# Tuning a helical minibinder against a DUF2141 protein

The starting design was a 72-residue minibinder whose three helices lay against a group of loops on a DUF2141 domain-containing protein from Sphingomonadales. Every binding outcome here rests on scoring the interface of a predicted structure, so neither structures nor outcomes were measured.

Target sequence: MAFEHLLPLATSIFLAAAAPGTTLDLPISNARNTKGVFHICVTAAERQFPDCSKDPAAIKRTVAATTRSVRIGGIPAGRYAVTLFHDENNNQRLDTMLGIPREGFGFSRNPAVRFGAPKFRQVEFQLVPGNNSQPIHLQYLL

Starting binder: QQDKEEFEKLMKEFAKKVLKFLKNGGKASRKEQEEIMIYYRVLAKYAEENKEIRKEFEEMMREVIKELRKLQ

Modelled complex:
Amino acid sequence: MAFEHLLPLATSIFLAAAAPGTTLDLPISNARNTKGVFHICVTAAERQFPDCSKDPAAIKRTVAATTRSVRIGGIPAGRYAVTLFHDENNNQRLDTMLGIPREGFGFSRNPAVRFGAPKFRQVEFQLVPGNNSQPIHLQYLL
Amino acid sequence: QQDKEEFEKLMKEFAKKVLKFLKNGGKASRKEQEEIMIYYRVLAKYAEENKEIRKEFEEMMREVIKELRKLQ
């Protein structure tokens, strides 16, 4: 019992400290105010895109709307999309009027958003070992 | 030609329903809101296929958004 406790502690520290992979920086710009929070989703699930709630493997972050950049480490290399929405009233949803977003949103690669959500292929990007950056420019329709 | 005529007909109905929504201070039944959103989706499909239609639709939507902003 006591002998095994010494080994697991050292092993746990080693595993946590040596997690190789990708680091993703998400600079955030064009927020119209600092109210509420940003909800961020990093997903590889094309079929569920843009609905982050249906991807159990999605990496999700909620940060104060004062945040100017988010850094996420330990992401396996691969193809991903990022979604961000500015939840100004902290109700955990992107509020809409007649289906038009009332709050800010953004996507990796910052596509022009005209008539509905972009396709996964328009926003997907490659995460490679080491440091990666994907600036997110918030857009507000209402 | 035929697409343009159908687009204009649907656009007129869309504008009428949006105007009613605006006159009611943004209050509408779930059914009325769903009808407006159906018109929007159909019009958006036409706008994807034709640059002239897209320009006209974007101009209408700029005015719709301008009026919706006043309700907030």
């Amino acid at each position: 019992m006591a002998f095994e406790h010494l080994l697991p502690l050292a092993t746990s520290i080693f595993l946590a400290a040596a997690a190789p992979g990708t680091t993703l920086d998400l600079p955030i710009s064009n927020a119209r105010n600092t109210k509420g929070v940003f909800h961020i989703c990093v997903t590889a699930a094309e079929r569920q895109f843009p609905d982050c709630s249906k991807d159990p493997a999605a990496i999700k972050r909620t940060v104060a709307a004062t945040t100017r950049s988010v850094r996420i480490g330990g992401i396996p290399a691969g193809r991903y999309a990022v979604t961000l929405f500015h939840d100004e009233n902290n109700n955990q949803r992107l509020d809409t009027m007649l289906g038009i977003p009332r709050e800010g949103f953004g996507f990796s690669r910052n596509p022009a958003v005209r008539f509905g959500a972009p396709k996964f292929r328009q926003v997907e990007f490659q995460l490679v070992p080491g440091n990666n950056s994907q600036p997110i420019h918030l857009q507000y329709l209402l | 030609q035929q697409d343009k005529e159908e687009f204009e007909k649907l656009m007129k109905e869309f504008a009428k329903k949006v105007l009613k929504f605006l006159k009611n201070g943004g209050k509408a039944s779930r059914k009325e809101q769903e009808e407006i959103m159906i018109y929007y989706r159909v019009l958006a499909k036409y706008a994807e296929e034709n640059k002239e239609i897209r320009k006209e639709f974007e101009e209408m939507m700029r005015e719709v958004i301008k009026e919706l902003r006043k309700l907030q």

The target's M97, L98 and G99 met a patch formed by binder residues F21, Q33, I36 and M37. On a second target loop, F115 lay among the binder's A44, A47, R54, F57 and E58, and R114 formed a salt bridge with E58. The target's last residues, L141 and L142, met the end of helix 3. Throughout, residues numbered up to 72 are the binder's, and higher numbers are the target's.

Each mutant was built on and compared with the reference, meaning the best design up to that point.

## Around the target's M97 and L98

When L68Y was made, predicted binding went down sharply. L68, on helix 3, had rested against both M97 and L142 of the target. The mutant could not be placed reliably, so any explanation is an inference, but tyrosine's rigid ring may have been too large for the space.

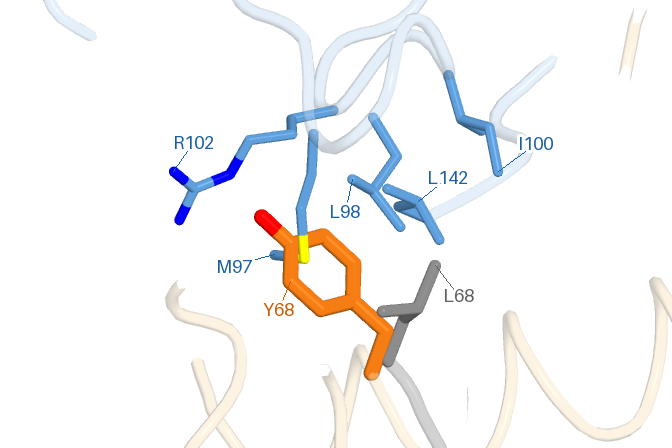
L68Y laid onto the earlier design's pose near target M97, L98 and L142, with the old side chain gray, the new one orange and target residues blue. Dashes in these pictures mark polar contacts in a single prediction; the text goes by what most predictions agree on, which may be fewer bonds.

In mutant Y40F/A44V/L68A, computed binding was greatly diminished. Y40 had only grazed the target's R114 and F115, A44 had touched F115, and L68 had spanned M97 and L142. No dependable complex emerged. Trimming the leucine plausibly removed useful nonpolar surface, but the three mutations could not be judged separately.

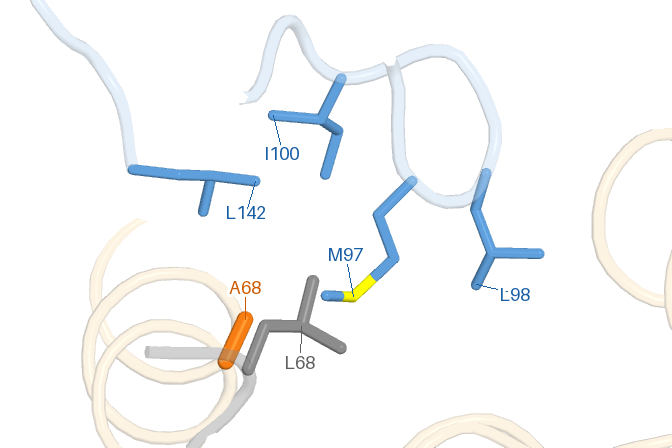
L68A with target M97, L98, I100 and L142.

Our calculations indicated that M37S favored complex formation, and it became the reference. On helix 2, methionine had covered the target's L98 and G99, whereas serine touched only L98. Binder Y40 now settled against G99 and I100, and M61 reached I100, although the salt bridge from E58 to R114 was lost. The shorter side chain may have let the target loop sit closer to the helices.

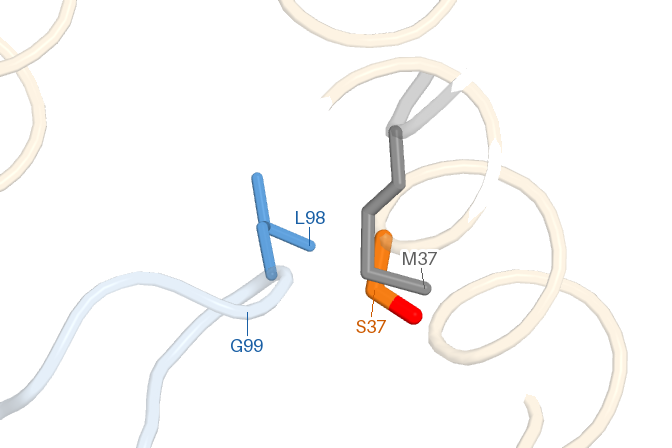
M37S beside target L98 and G99.

The binder carrying F21L was predicted to underperform the reference by a wide margin. F21 had reached from helix 1 to the target's M97 and L98, and with leucine there the binding position became uncertain. Leucine is also hydrophobic, so the reach or flat face of the ring probably mattered.

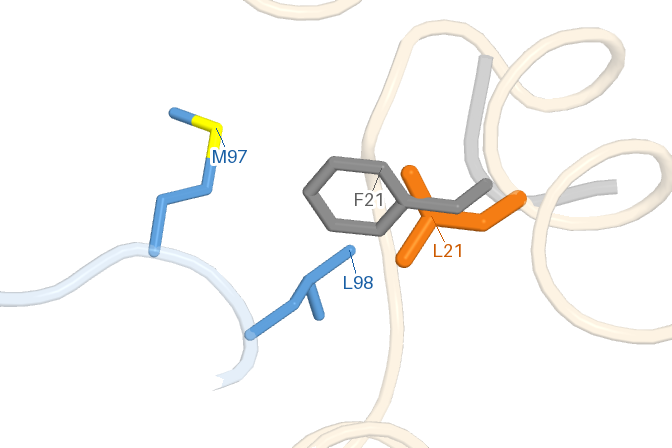
F21L beside target M97 and L98.

## Between the target's I100 and F115

Once M61L was made, the binder was expected to grip the target more tightly, and the mutation was carried forward. Methionine on helix 3 had touched the target's I100 and F115, while leucine kept only F115. Binder A44 and A47 gained contact with that ring, and S37 formed a hydrogen bond to the G99 backbone. In exchange, I65 left F115 and Q72 lost a hydrogen bond to R102. The less flexible leucine may have shaped a better seat for F115.

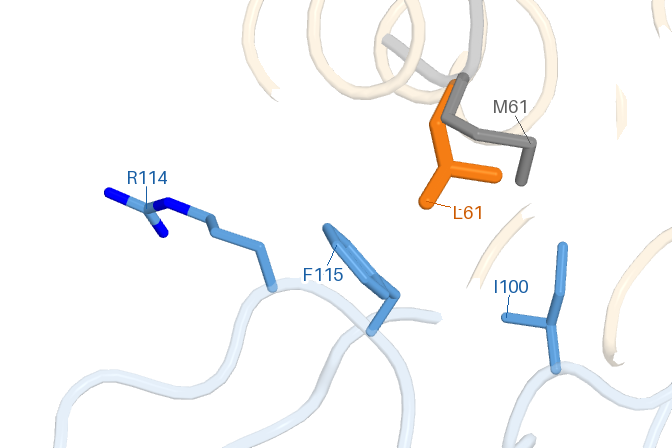
M61L with target I100, R114 and F115.

Where A47R was made, predicted affinity fell steeply. A47 had sat on helix 2 directly against the target's F115, and the mutant gave no trustworthy arrangement. A long, charged arginine probably crowded a ring that had fitted beside a methyl group.

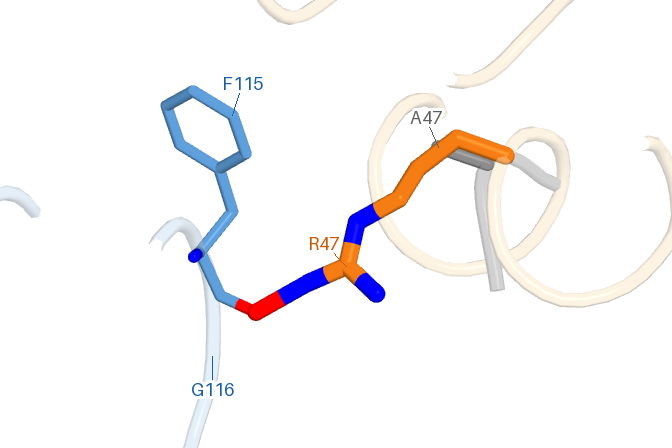
A47R beside target F115 and G116.

When A44V/A47E/L68A was made, modelled binding went far down. Both alanines had bordered the target's F115, and L68 had touched M97, L98 and L142. The new contacts could not be read with confidence. A charge beside F115 and a gap at position 68 were both plausible causes.

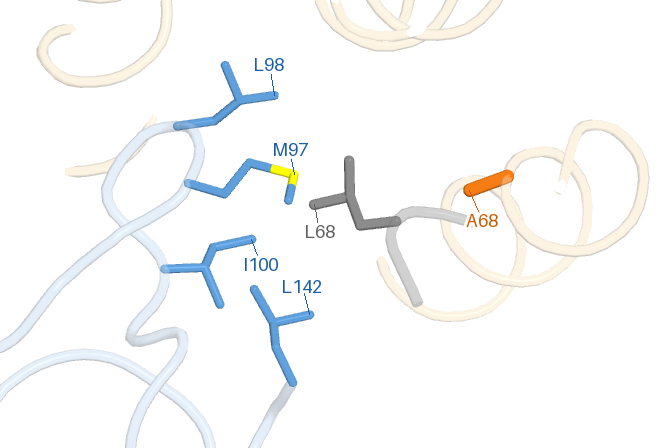
L68A laid onto the earlier design's pose, with target M97, L98, I100 and L142.

In mutant Y40W, predicted binding was diminished. Tyrosine had lain across the target's G99 and I100, and tryptophan traded that packing for a hydrogen bond to the L98 backbone. Binder E58 also lost touch with R114, as did I65 with L141 and L142. The larger ring may have shifted the binder enough to loosen helix 3's hold.

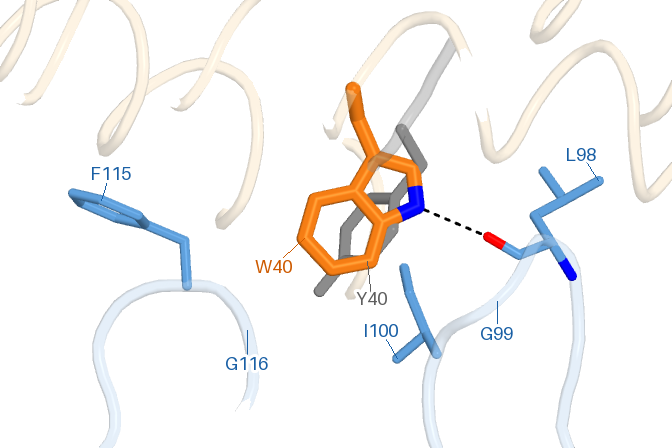
Y40W with target L98, G99, I100 and F115.

Our calculations indicated that L61Y/I65V/L68Y strongly disfavored complex formation. Along helix 3, L61 had met the target's F115, I65 had met I100, L141 and L142, and L68 had met M97, L98 and L142. The mutant had no convincing placement. L68Y had already hurt alone, making it a suspect, though the other two mutations may have contributed.

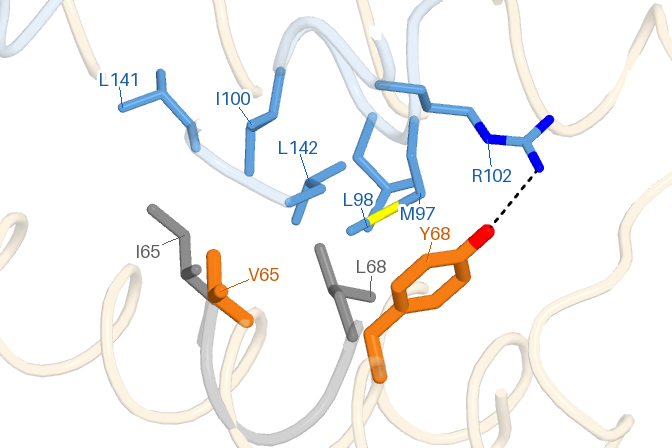
L68Y and I65V with target M97, L98, I100, L141 and L142.

## The binder residues surrounding F115

The binder carrying F57A fell far short of the reference in computed binding. F57, on helix 3, had pressed against the target's F115, which alanine scarcely reached. The hydrogen bond from S37 to G99 disappeared, as did the contacts of R54 with F115 and L68 with L142. New contacts from E48 to K119 and Q72 to R102 did not compensate. The pairing of the two aromatic rings seemed to steady the wider interface.

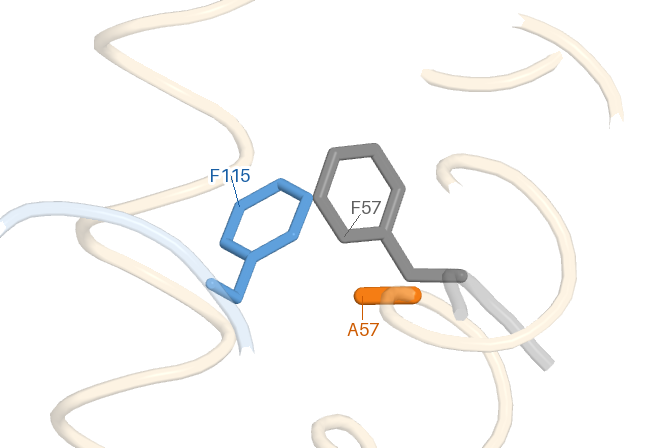
F57A beside target F115.

Once Q1S/A44V/E48T was made, the binder was predicted to hold the target more tightly, and all three mutations joined the reference. Position 1 made no lasting contact in either form. E48 had brushed the target's F115 and K119, and threonine brushed only F115. Valine at 44 kept alanine's contact with F115 while offering more nonpolar surface, an appealing explanation that was never tested alone. Its presence here did suggest that the two earlier mutants containing A44V had suffered from their other mutations.

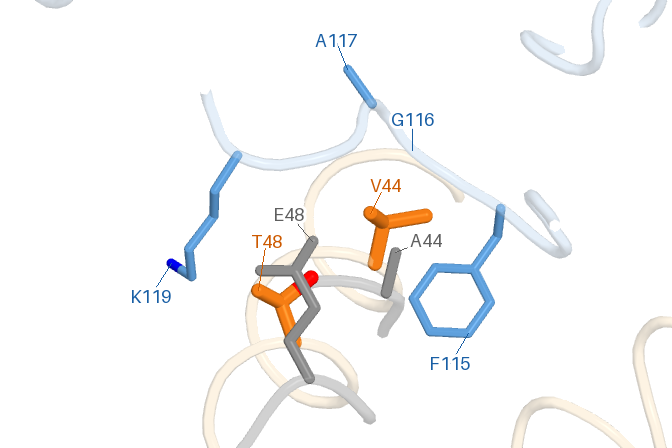
A44V and E48T with target F115, G116, A117 and K119.

Where R54G was made, predicted affinity was about preserved, and the reference stayed unchanged. Arginine on helix 3 had leaned on the target's F115, and glycine gave up most of that contact. Meanwhile, binder T48 closed on F115 and E58 regained its salt bridge with R114, so gains and losses may have cancelled.

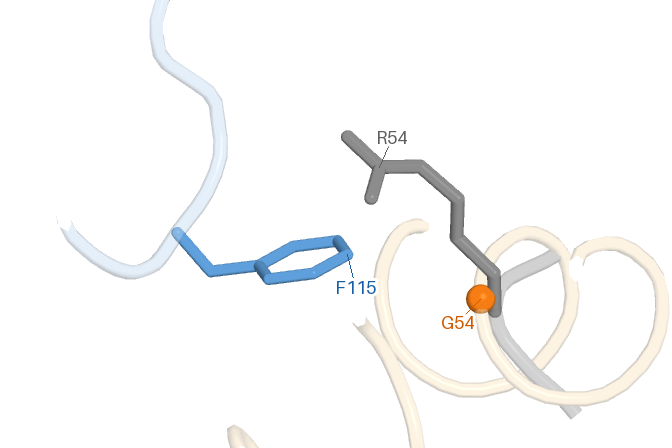
R54G beside target F115.

## Across the L98 and F115 patches

When I36A was made, computed binding went down. Alanine on helix 2 still touched the target's L98, as isoleucine had, but its surroundings rearranged. Binder Q33 and S37 stopped packing against L98, and I65 left I100, while V18 gained contact with L98 and Q33 hydrogen-bonded to its backbone. Isoleucine's bulk probably helped keep this loop seated.

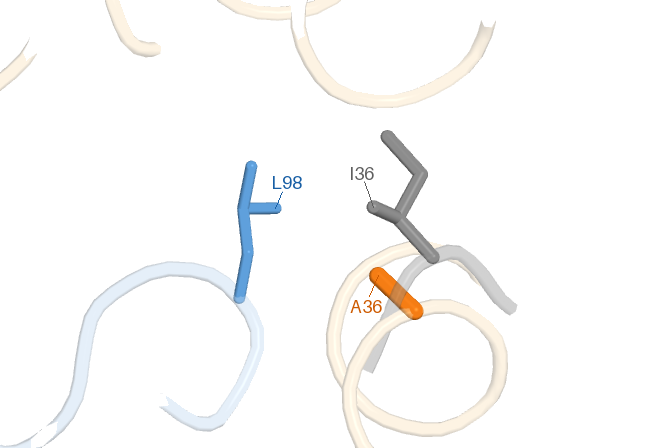
I36A beside target L98.

In mutant F57W, predicted binding was severely diminished. Tryptophan still lay against the target's F115, and the only contact lost was one that binder L61 made with I100 in the current reference. The contacts did not explain so large a drop, although the bigger ring may have fitted poorly.

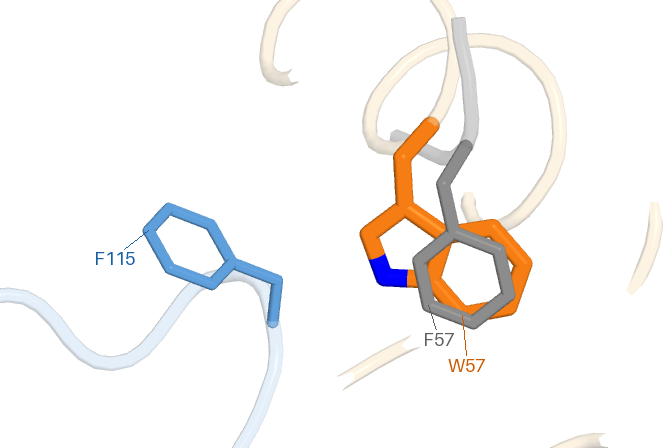
F57W beside target F115.

Our calculations indicated that S37A was roughly neutral toward complex formation, so serine stayed. Both side chains touched the target's L98, and no other contacts changed. This suggested that M37S had helped through its small size, with little owed to the hydroxyl.

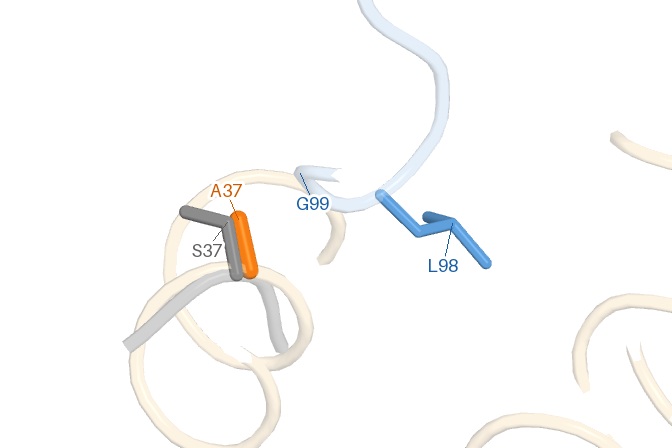
S37A beside target L98 and G99.

The binder carrying L68F was predicted to underperform the reference badly. Leucine had nestled among the target's M97, L98 and L142, and phenylalanine left no reliable model of the complex. Since tyrosine had done likewise, the trouble probably lay in the size and shape of an aromatic ring.

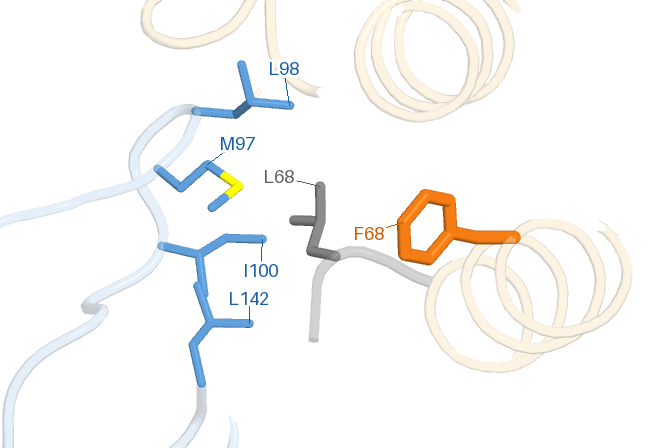
L68F laid onto the earlier design's pose, with target M97, L98, I100 and L142.

Once F14W/R54G/E59K was made, the binder was expected to grip about as tightly as the reference, and the mutations were not kept. Positions 14, on helix 1, and 59, on helix 3, had no consistent contact with the target before or after. Glycine at 54 only skimmed R114 and F115, where arginine had packed against F115. E58 again formed its salt bridge with R114, and L61 lost I100. The result echoed R54G alone.

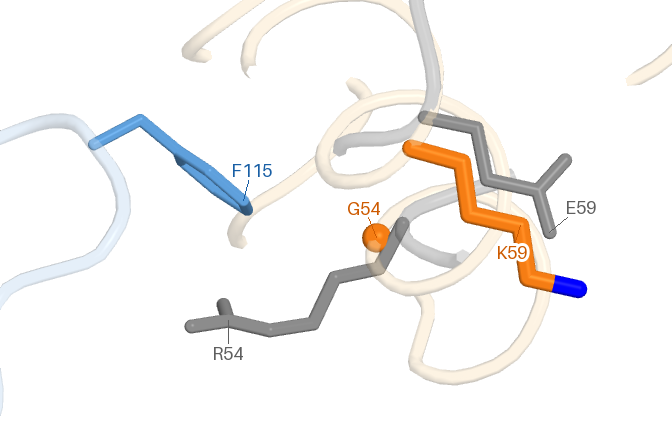
R54G and E59K with target F115.

## What this target wants from a binder

The best design overall was Q1S/M37S/A44V/E48T/M61L. It was predicted to bind far better than the starting design, with a confidently modelled interface.

Final binder: SQDKEEFEKLMKEFAKKVLKFLKNGGKASRKEQEEISIYYRVLVKYATENKEIRKEFEEMLREVIKELRKLQ

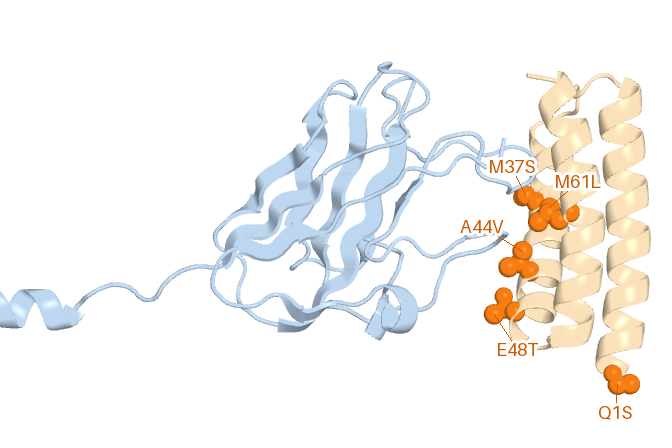
The whole final complex, with the target pale blue, the binder pale orange and the side chains that differ from the start as orange spheres.

The predictions favored a closely fitted, mostly nonpolar surface. Around the target's M97 to I100 loop, they preferred phenylalanine at binder position 21, isoleucine at 36 and tyrosine at 40, with a small serine or alanine at 37. Around the target's F115, they favored phenylalanine at 57, leucine at 61 and alanine at 47. Valine at 44 was supported only as part of a group. At the target's tail, the best design kept I65 and L68 against L142, with hydrogen bonds from R69 to the L141 backbone and from Q72 to nearby R102, neither tested by mutation.

The predictions argued against aromatic rings at 68, tryptophan at 40 or 57, arginine at 47, and the smaller side chains tried at 21, 36 and 57. Position 54 tolerated glycine, and the salt bridge to the target's R114 appeared dispensable. Above all, they favored side chains sized to fit around the target's L98 and F115.